A lysine sits among leucines on the strands of this site, offering a binder both a positive charge and a long hydrocarbon stem to lie against. It belongs to the target, a Cu-Zn family superoxide dismutase from Actinomycetes. All structures and binding outcomes here come from computation, and none has been measured.

Target sequence: MRISTARRRTAAVATAVAALALTAPAASATPDNDPPRSSHGVFQPYGEDADAVTYDRKQVPVGSEGSVTSLSHGAHTKVLAKFTGLRPNRNYGAHVHTRPCGKTGSAAGPHFQQDEAPEGVSGDPTYANPGNEIWLDFRTDAEGNAVSGALGDWNPAEGTANSVVIHEHLTRTAPGEAGEAGPRLACLNVRF

Starting minibinder, 82 residues: MKRAELRALREELVEALPGIRRERLTDEVIEAAYEFGEGYPPEQRLRAYIVFAEQGEHLDPDDPADQAFLDAAYAELRRSSR

Every swap is in the binder. Each mutant is made from and compared with the reference, the best design so far.

## Mutant 1: positions 66 and 76

Together, p.Asp66Arg and p.Glu76Ile are predicted to be very damaging. In the reference, both acids reach out from helix 4: Asp66 forms a salt bridge with target Lys78, and Glu76 hydrogen-bonds to target Ser67. The mutant has no reliable pose. Arginine would face a like charge and isoleucine cannot make a side-chain hydrogen bond, so either could be responsible.

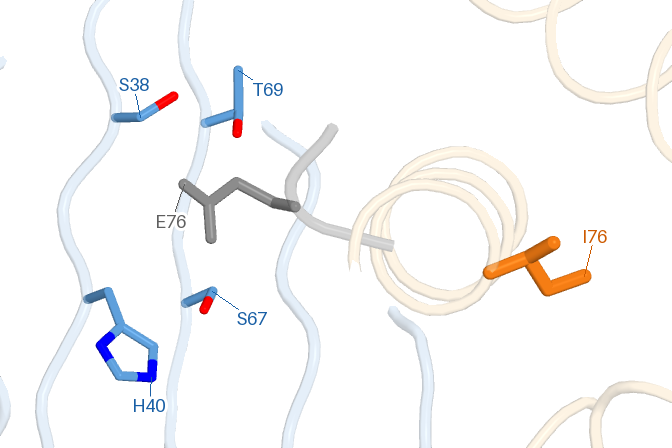
The p.Glu76Ile swap on the reference pose, with the old side chain gray, the new one orange, and target Ser38, His40, Ser67 and Thr69 blue. Throughout, dashed lines are the polar contacts of just the one model drawn; the discussion ignores those that don't recur across predictions.

## Mutant 2: positions 21 and 69

With p.Arg21Lys and p.Phe69Arg, predicted affinity decreases sharply. Loop residue Arg21 has no lasting contact, whereas Phe69 on helix 4 rests against target Thr69, Ser70, Leu71 and Lys78. No convincing complex emerges, plausibly because a positive charge replaces a nonpolar ring beside that lysine.

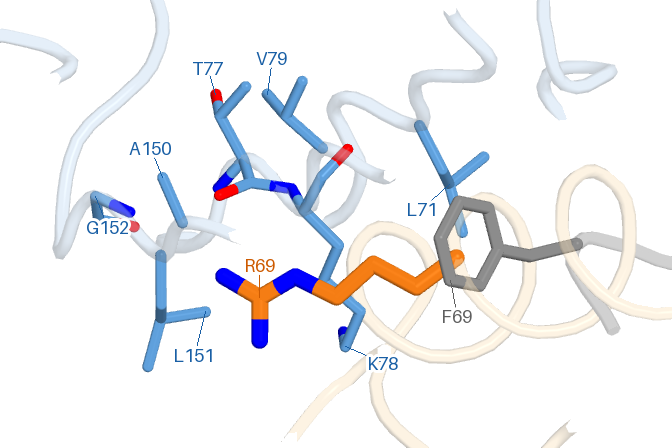
The p.Phe69Arg swap on the reference pose, near target Leu71, Lys78 and Leu151.

## Mutant 3: positions 54 and 69

Pairing p.Glu54Leu with p.Phe69Arg is expected to hurt badly. Glu54, on helix 3, only grazes target Val147, Ser148 and Gly149, and the mutant's contacts are uncertain. Arg69 has now fared poorly with two different companions, making it the likelier cause.

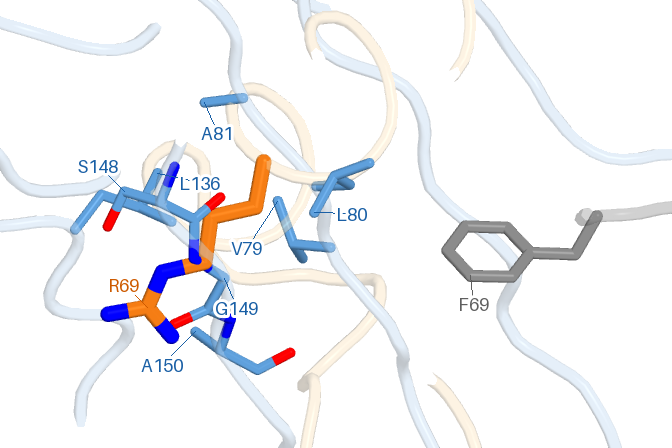
The p.Phe69Arg swap on the reference pose, with target Val79, Leu80 and Ala150.

## Mutant 4: positions 54 and 65

The swaps p.Glu54Arg and p.Ala65Leu are predicted to be damaging. Ala65 on helix 4 touches target His73, and leucine adds bulk there, while arginine reverses the charge near target Gly149. Without a dependable pose, the contacts cannot tell us which matters.

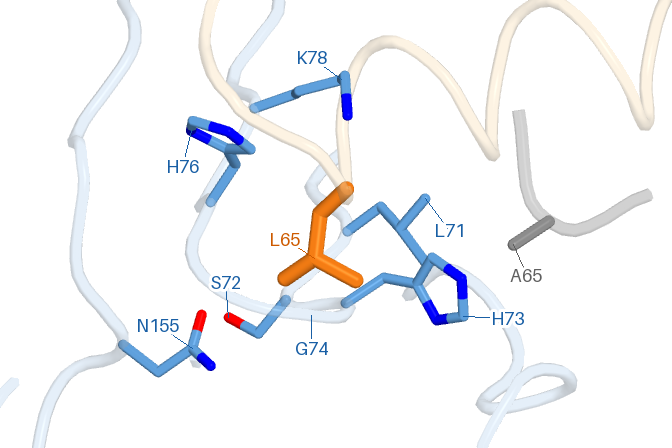
The p.Ala65Leu swap on the reference pose, near target Leu71, His73 and His76.

## Mutant 5: positions 54 and 58

Combining p.Glu54Leu and p.His58Thr greatly decreases predicted affinity. Loop residue His58 lies against target Leu151, and its backbone hydrogen-bonds to target Lys78. The mutant cannot be placed with confidence. A short, branched threonine might lose that packing or distort the loop, though Leu54 may contribute.

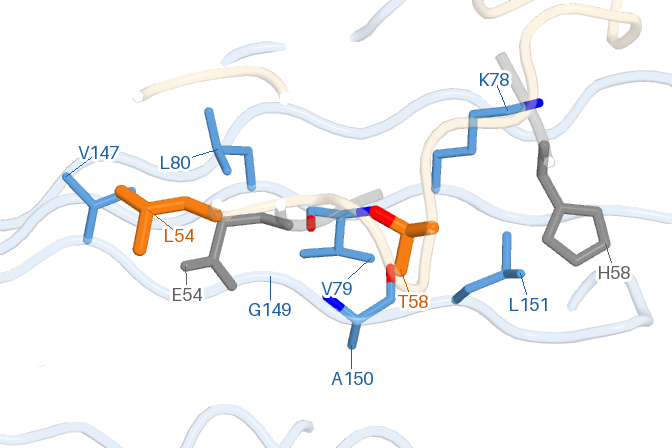
The p.His58Thr and p.Glu54Leu swaps on the reference pose, with target Lys78, Gly149 and Leu151.

## Mutant 6: positions 59 and 72

With p.Leu59Met and p.Ala72Val, predicted affinity probably decreases. Met59 keeps the loop's contact with target Lys78, and Val72 on helix 4 reaches target Thr69 as well as Pro36, which alanine already touches. However, the binder moves, separating its Ala73 from target Thr69 and its Leu77 from target Leu80. Those losses may outweigh the local gain.

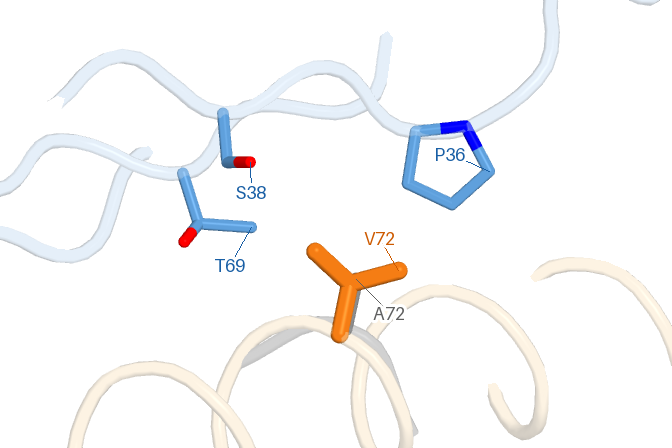
The p.Ala72Val swap beside target Pro36, Ser38 and Thr69.

## Mutant 7: positions 55 and 63

The pair p.Gln55Lys and p.Asp63Asn is expected to hurt. Gln55 on helix 3 hydrogen-bonds to the backbone of target Val79, while loop residue Asp63 just brushes target His73. The new pose is uncertain, but lysine may be uncomfortable so near target Lys78 and the nonpolar Leu80.

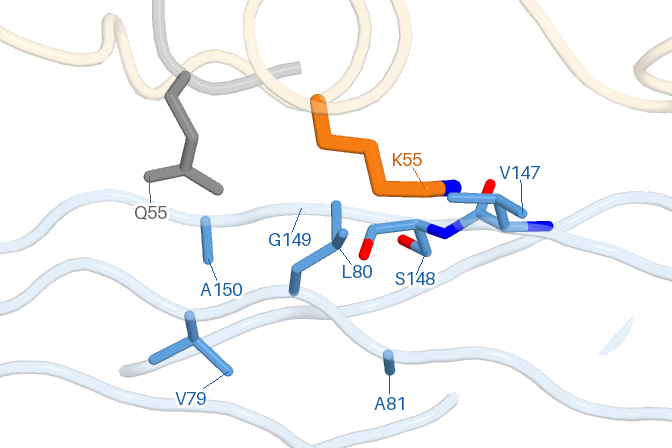
The p.Gln55Lys swap on the reference pose, near target Val79, Leu80 and Ala150.

## Mutant 8: positions 19 and 55

Introducing p.Gly19Glu and p.Gln55Gly is predicted to be severely damaging. Gly19 sits in a loop skimming target Asp141 and Asn145 to Val147, so glutamate could meet repulsion. Glycine at 55 removes the side chain reaching target Val79 and may loosen helix 3. There is no trustworthy pose to check either idea against.

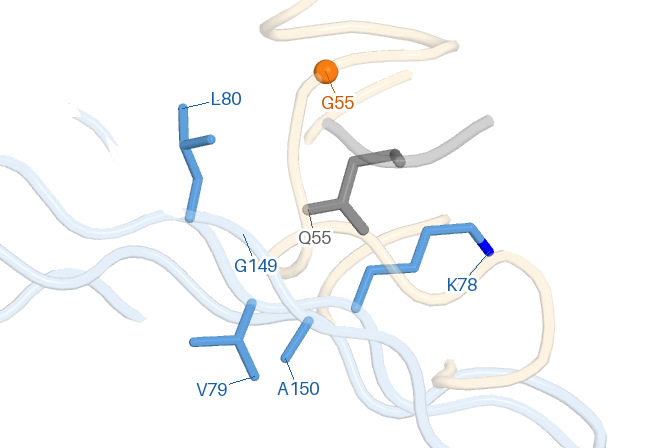
The p.Gln55Gly swap on the reference pose, near target Lys78, Val79 and Leu80.

## Mutant 9: positions 55 and 77

With p.Gln55Phe and p.Leu77Phe, predicted affinity increases greatly. Phe55 gives up the hydrogen bond to target Val79 and nestles against target Lys78, Leu80, Ala150 and Leu151. On helix 4, Phe77 keeps leucine's contacts with target Leu80, Lys82 and Val147, including the backbone hydrogen bond to Lys82.

The pose adjusts, bringing binder Glu15 against target Arg139, and binder Arg47 against target Val147 and near the like charge of Lys82. Broad rings plausibly cover this largely nonpolar surface better, although neither swap is tested alone. Both carry forward in the new reference.

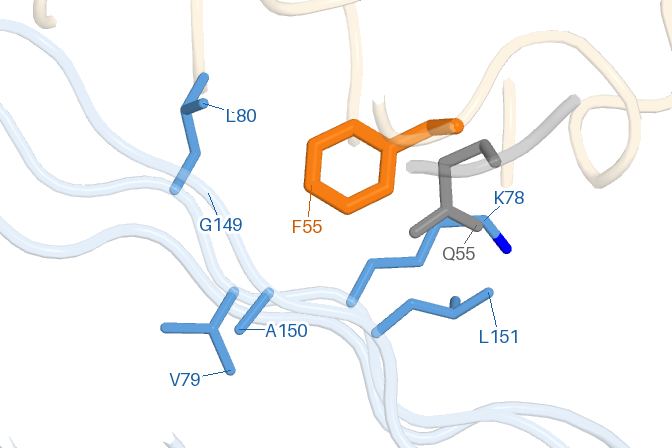
The p.Gln55Phe swap, with the old binder laid onto the new pose, among target Lys78, Leu80, Ala150 and Leu151.

## Mutant 10: positions 47 and 54

Adding p.Arg47Glu and p.Glu54Met, both on helix 3, is expected to help. Glu47 turns the like-charge encounter with target Lys82 into a salt bridge while still touching target Val147. Met54 extends glutamate's contact with target Gly149 to Ala150, and a shift brings binder Phe69 and Ala73 onto target Leu80.

Better charge pairing and a flexible nonpolar chain over two small residues could each contribute. This mutant becomes the reference.

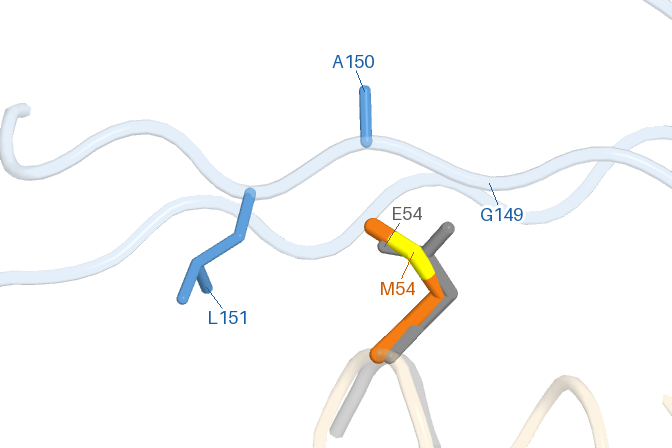
The p.Glu54Met swap, with the old binder laid onto the new pose, beside target Gly149, Ala150 and Leu151.

## Mutant 11: positions 61 and 81

The swaps p.Pro61Trp and p.Ser81Ile are predicted to be highly damaging. Both original residues lie in loops, Pro61 scarcely reaching target Thr10 and Ser81 grazing target Lys82. Such faint contacts do not explain why no reliable pose remains, though proline may help shape its loop.

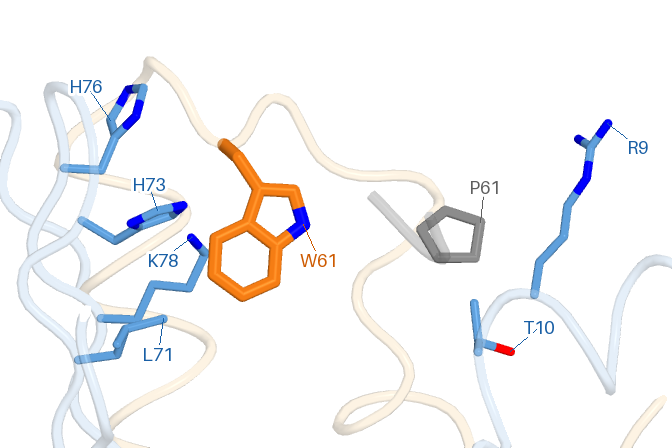
The p.Pro61Trp swap on the reference pose, near target Thr10, His73 and His76.

## Mutant 12: positions 39 and 71

After p.Gly39Asp and p.Asp71Glu, predicted affinity is essentially unchanged. The pose moves, but neither position 39 on helix 2 nor 71 on helix 4 holds a target contact before or after, which probably explains the tolerance. Neither swap is kept.

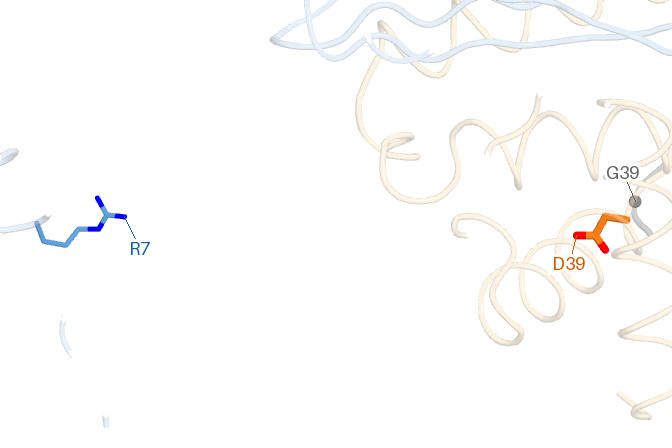
The p.Gly39Asp swap, shown with target Arg7.

## Mutant 13: positions 17 and 69

Together, p.Leu17His and p.Phe69His are expected to hurt greatly. Loop residue Leu17 lies on target Ser148, and Phe69 now spans target Thr69, Ser70, Leu71, Lys78 and Leu80. The mutant's placement is unresolved. Histidine makes both positions more polar, and its smaller ring may cover the leucines less well than phenylalanine does.

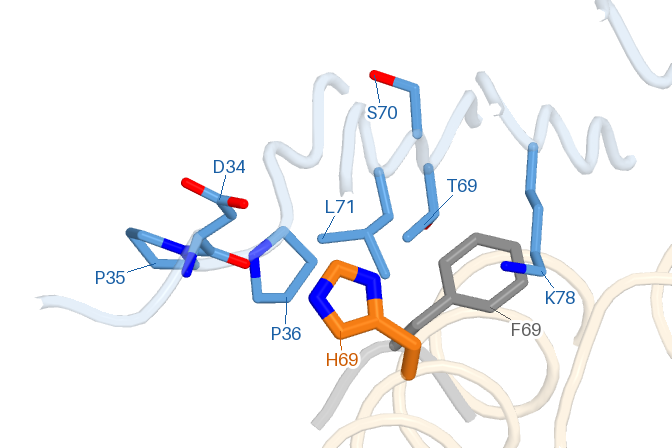
The p.Phe69His swap on the reference pose, near target Thr69, Leu71 and Lys78.

## Mutant 14: positions 38 and 65

The pair p.Glu38Tyr and p.Ala65Trp is predicted to be tolerated, with no clear gain. Position 38 on helix 2 still has no stable contact. Trp65 retains alanine's contacts with target Leu71 and His73 and adds Asn33 and Asp34, while a shift lets binder His58 hydrogen-bond to target His76. Extra contacts need not raise predicted affinity, and the reference stands.

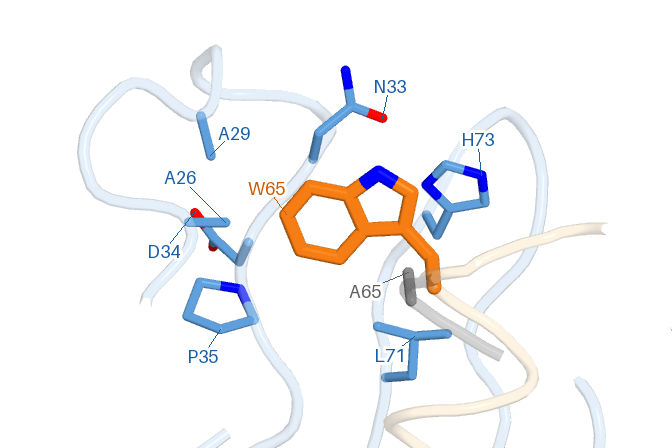
The p.Ala65Trp swap among target Asn33, Asp34, Leu71 and His73.

## Mutant 15: positions 50 and 59

With p.Ile50Arg and p.Leu59Phe, predicted affinity decreases steeply. Arginine loses the contact that Ile50 on helix 3 makes with target Val147, and Phe59 only brushes target Lys78, where leucine sits snugly.

As the pose changes, binder Pro18 gains target Arg139, and binder Met54 gains target Leu80 and Ser148. But target Arg139 loses its packing with binder Glu15 and its backbone hydrogen bond with Ala16, and binder Leu17 leaves target Ser148. Poorer fit at either swapped position may thus unsettle other parts of the interface.

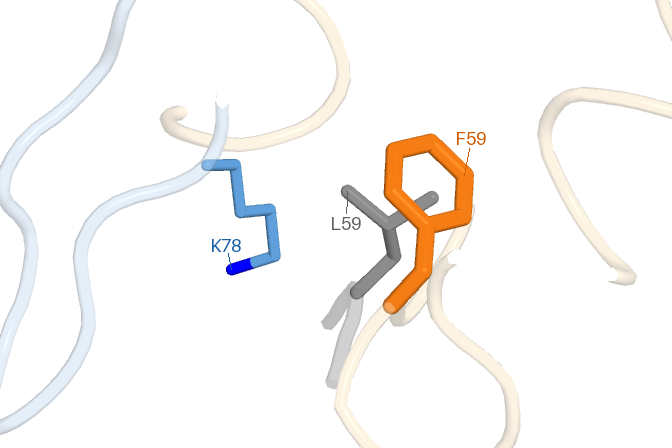
The p.Leu59Phe swap beside target Lys78.

## Mutant 16: positions 61 and 69

Combining p.Pro61Gln and p.Phe69Trp is predicted to be strongly damaging. No credible pose is found. Tryptophan may be too large for phenylalanine's place among target Leu71, Lys78 and Leu80, but the loop proline is also lost, as in mutant 11, so the cause stays open.

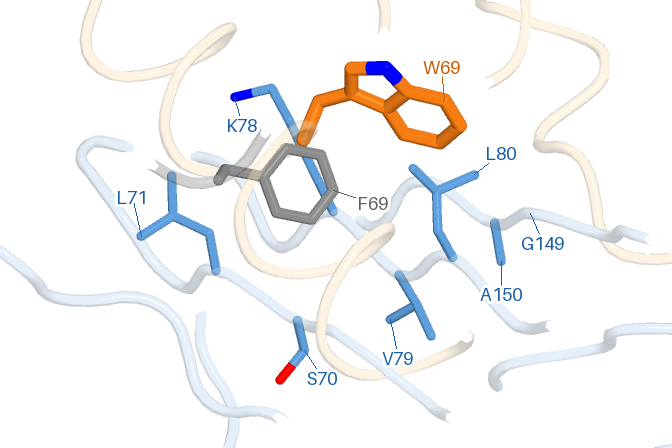
The p.Phe69Trp swap on the reference pose, near target Leu71, Lys78 and Leu80.

## What the target wants

The best design overall is mutant 10, carrying p.Arg47Glu, p.Glu54Met, p.Gln55Phe and p.Leu77Phe. Its interface is modelled with confidence, and its predicted affinity is far above the starting design's.

Its sequence: MKRAELRALREELVEALPGIRRERLTDEVIEAAYEFGEGYPPEQRLEAYIVFAMFGEHLDPDDPADQAFLDAAYAEFRRSSR

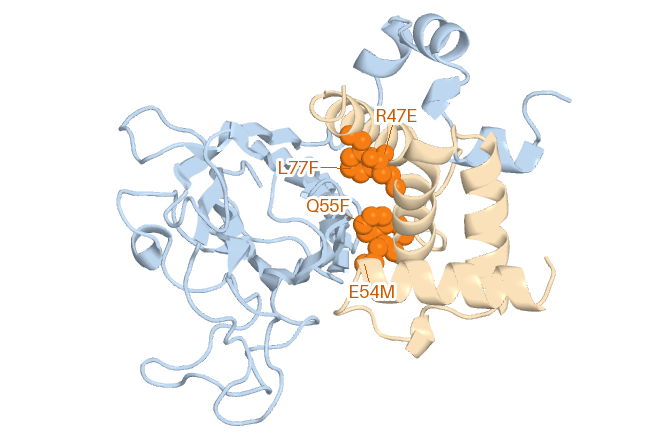
The whole final complex, with the target pale blue, the binder pale orange and side chains changed from the start as orange spheres.

The predictions favor a nonpolar core on binder helices 3 and 4, with phenylalanines at 55, 69 and 77 surrounding target Leu80. Beside it, they favor isoleucine at 50 against target Val147 and methionine at 54 over target Gly149 and Ala150.

Around that core, the favored design pairs acids with the target's positive charges: binder Asp66 with Lys78, Glu47 with Lys82, and Glu15 with Arg139. It also keeps binder Glu76 hydrogen-bonded to target Ser67, and preserves the binder loop containing His58, Leu59 and Pro61.

The predictions argue against positive charges facing the target's lysines, arginine at 50, and replacing Phe69 with a charged, more polar or larger side chain. Binder positions 38, 39, 65 and 71 appear more permissive. Because every mutant carries two swaps, each single-position preference remains an inference.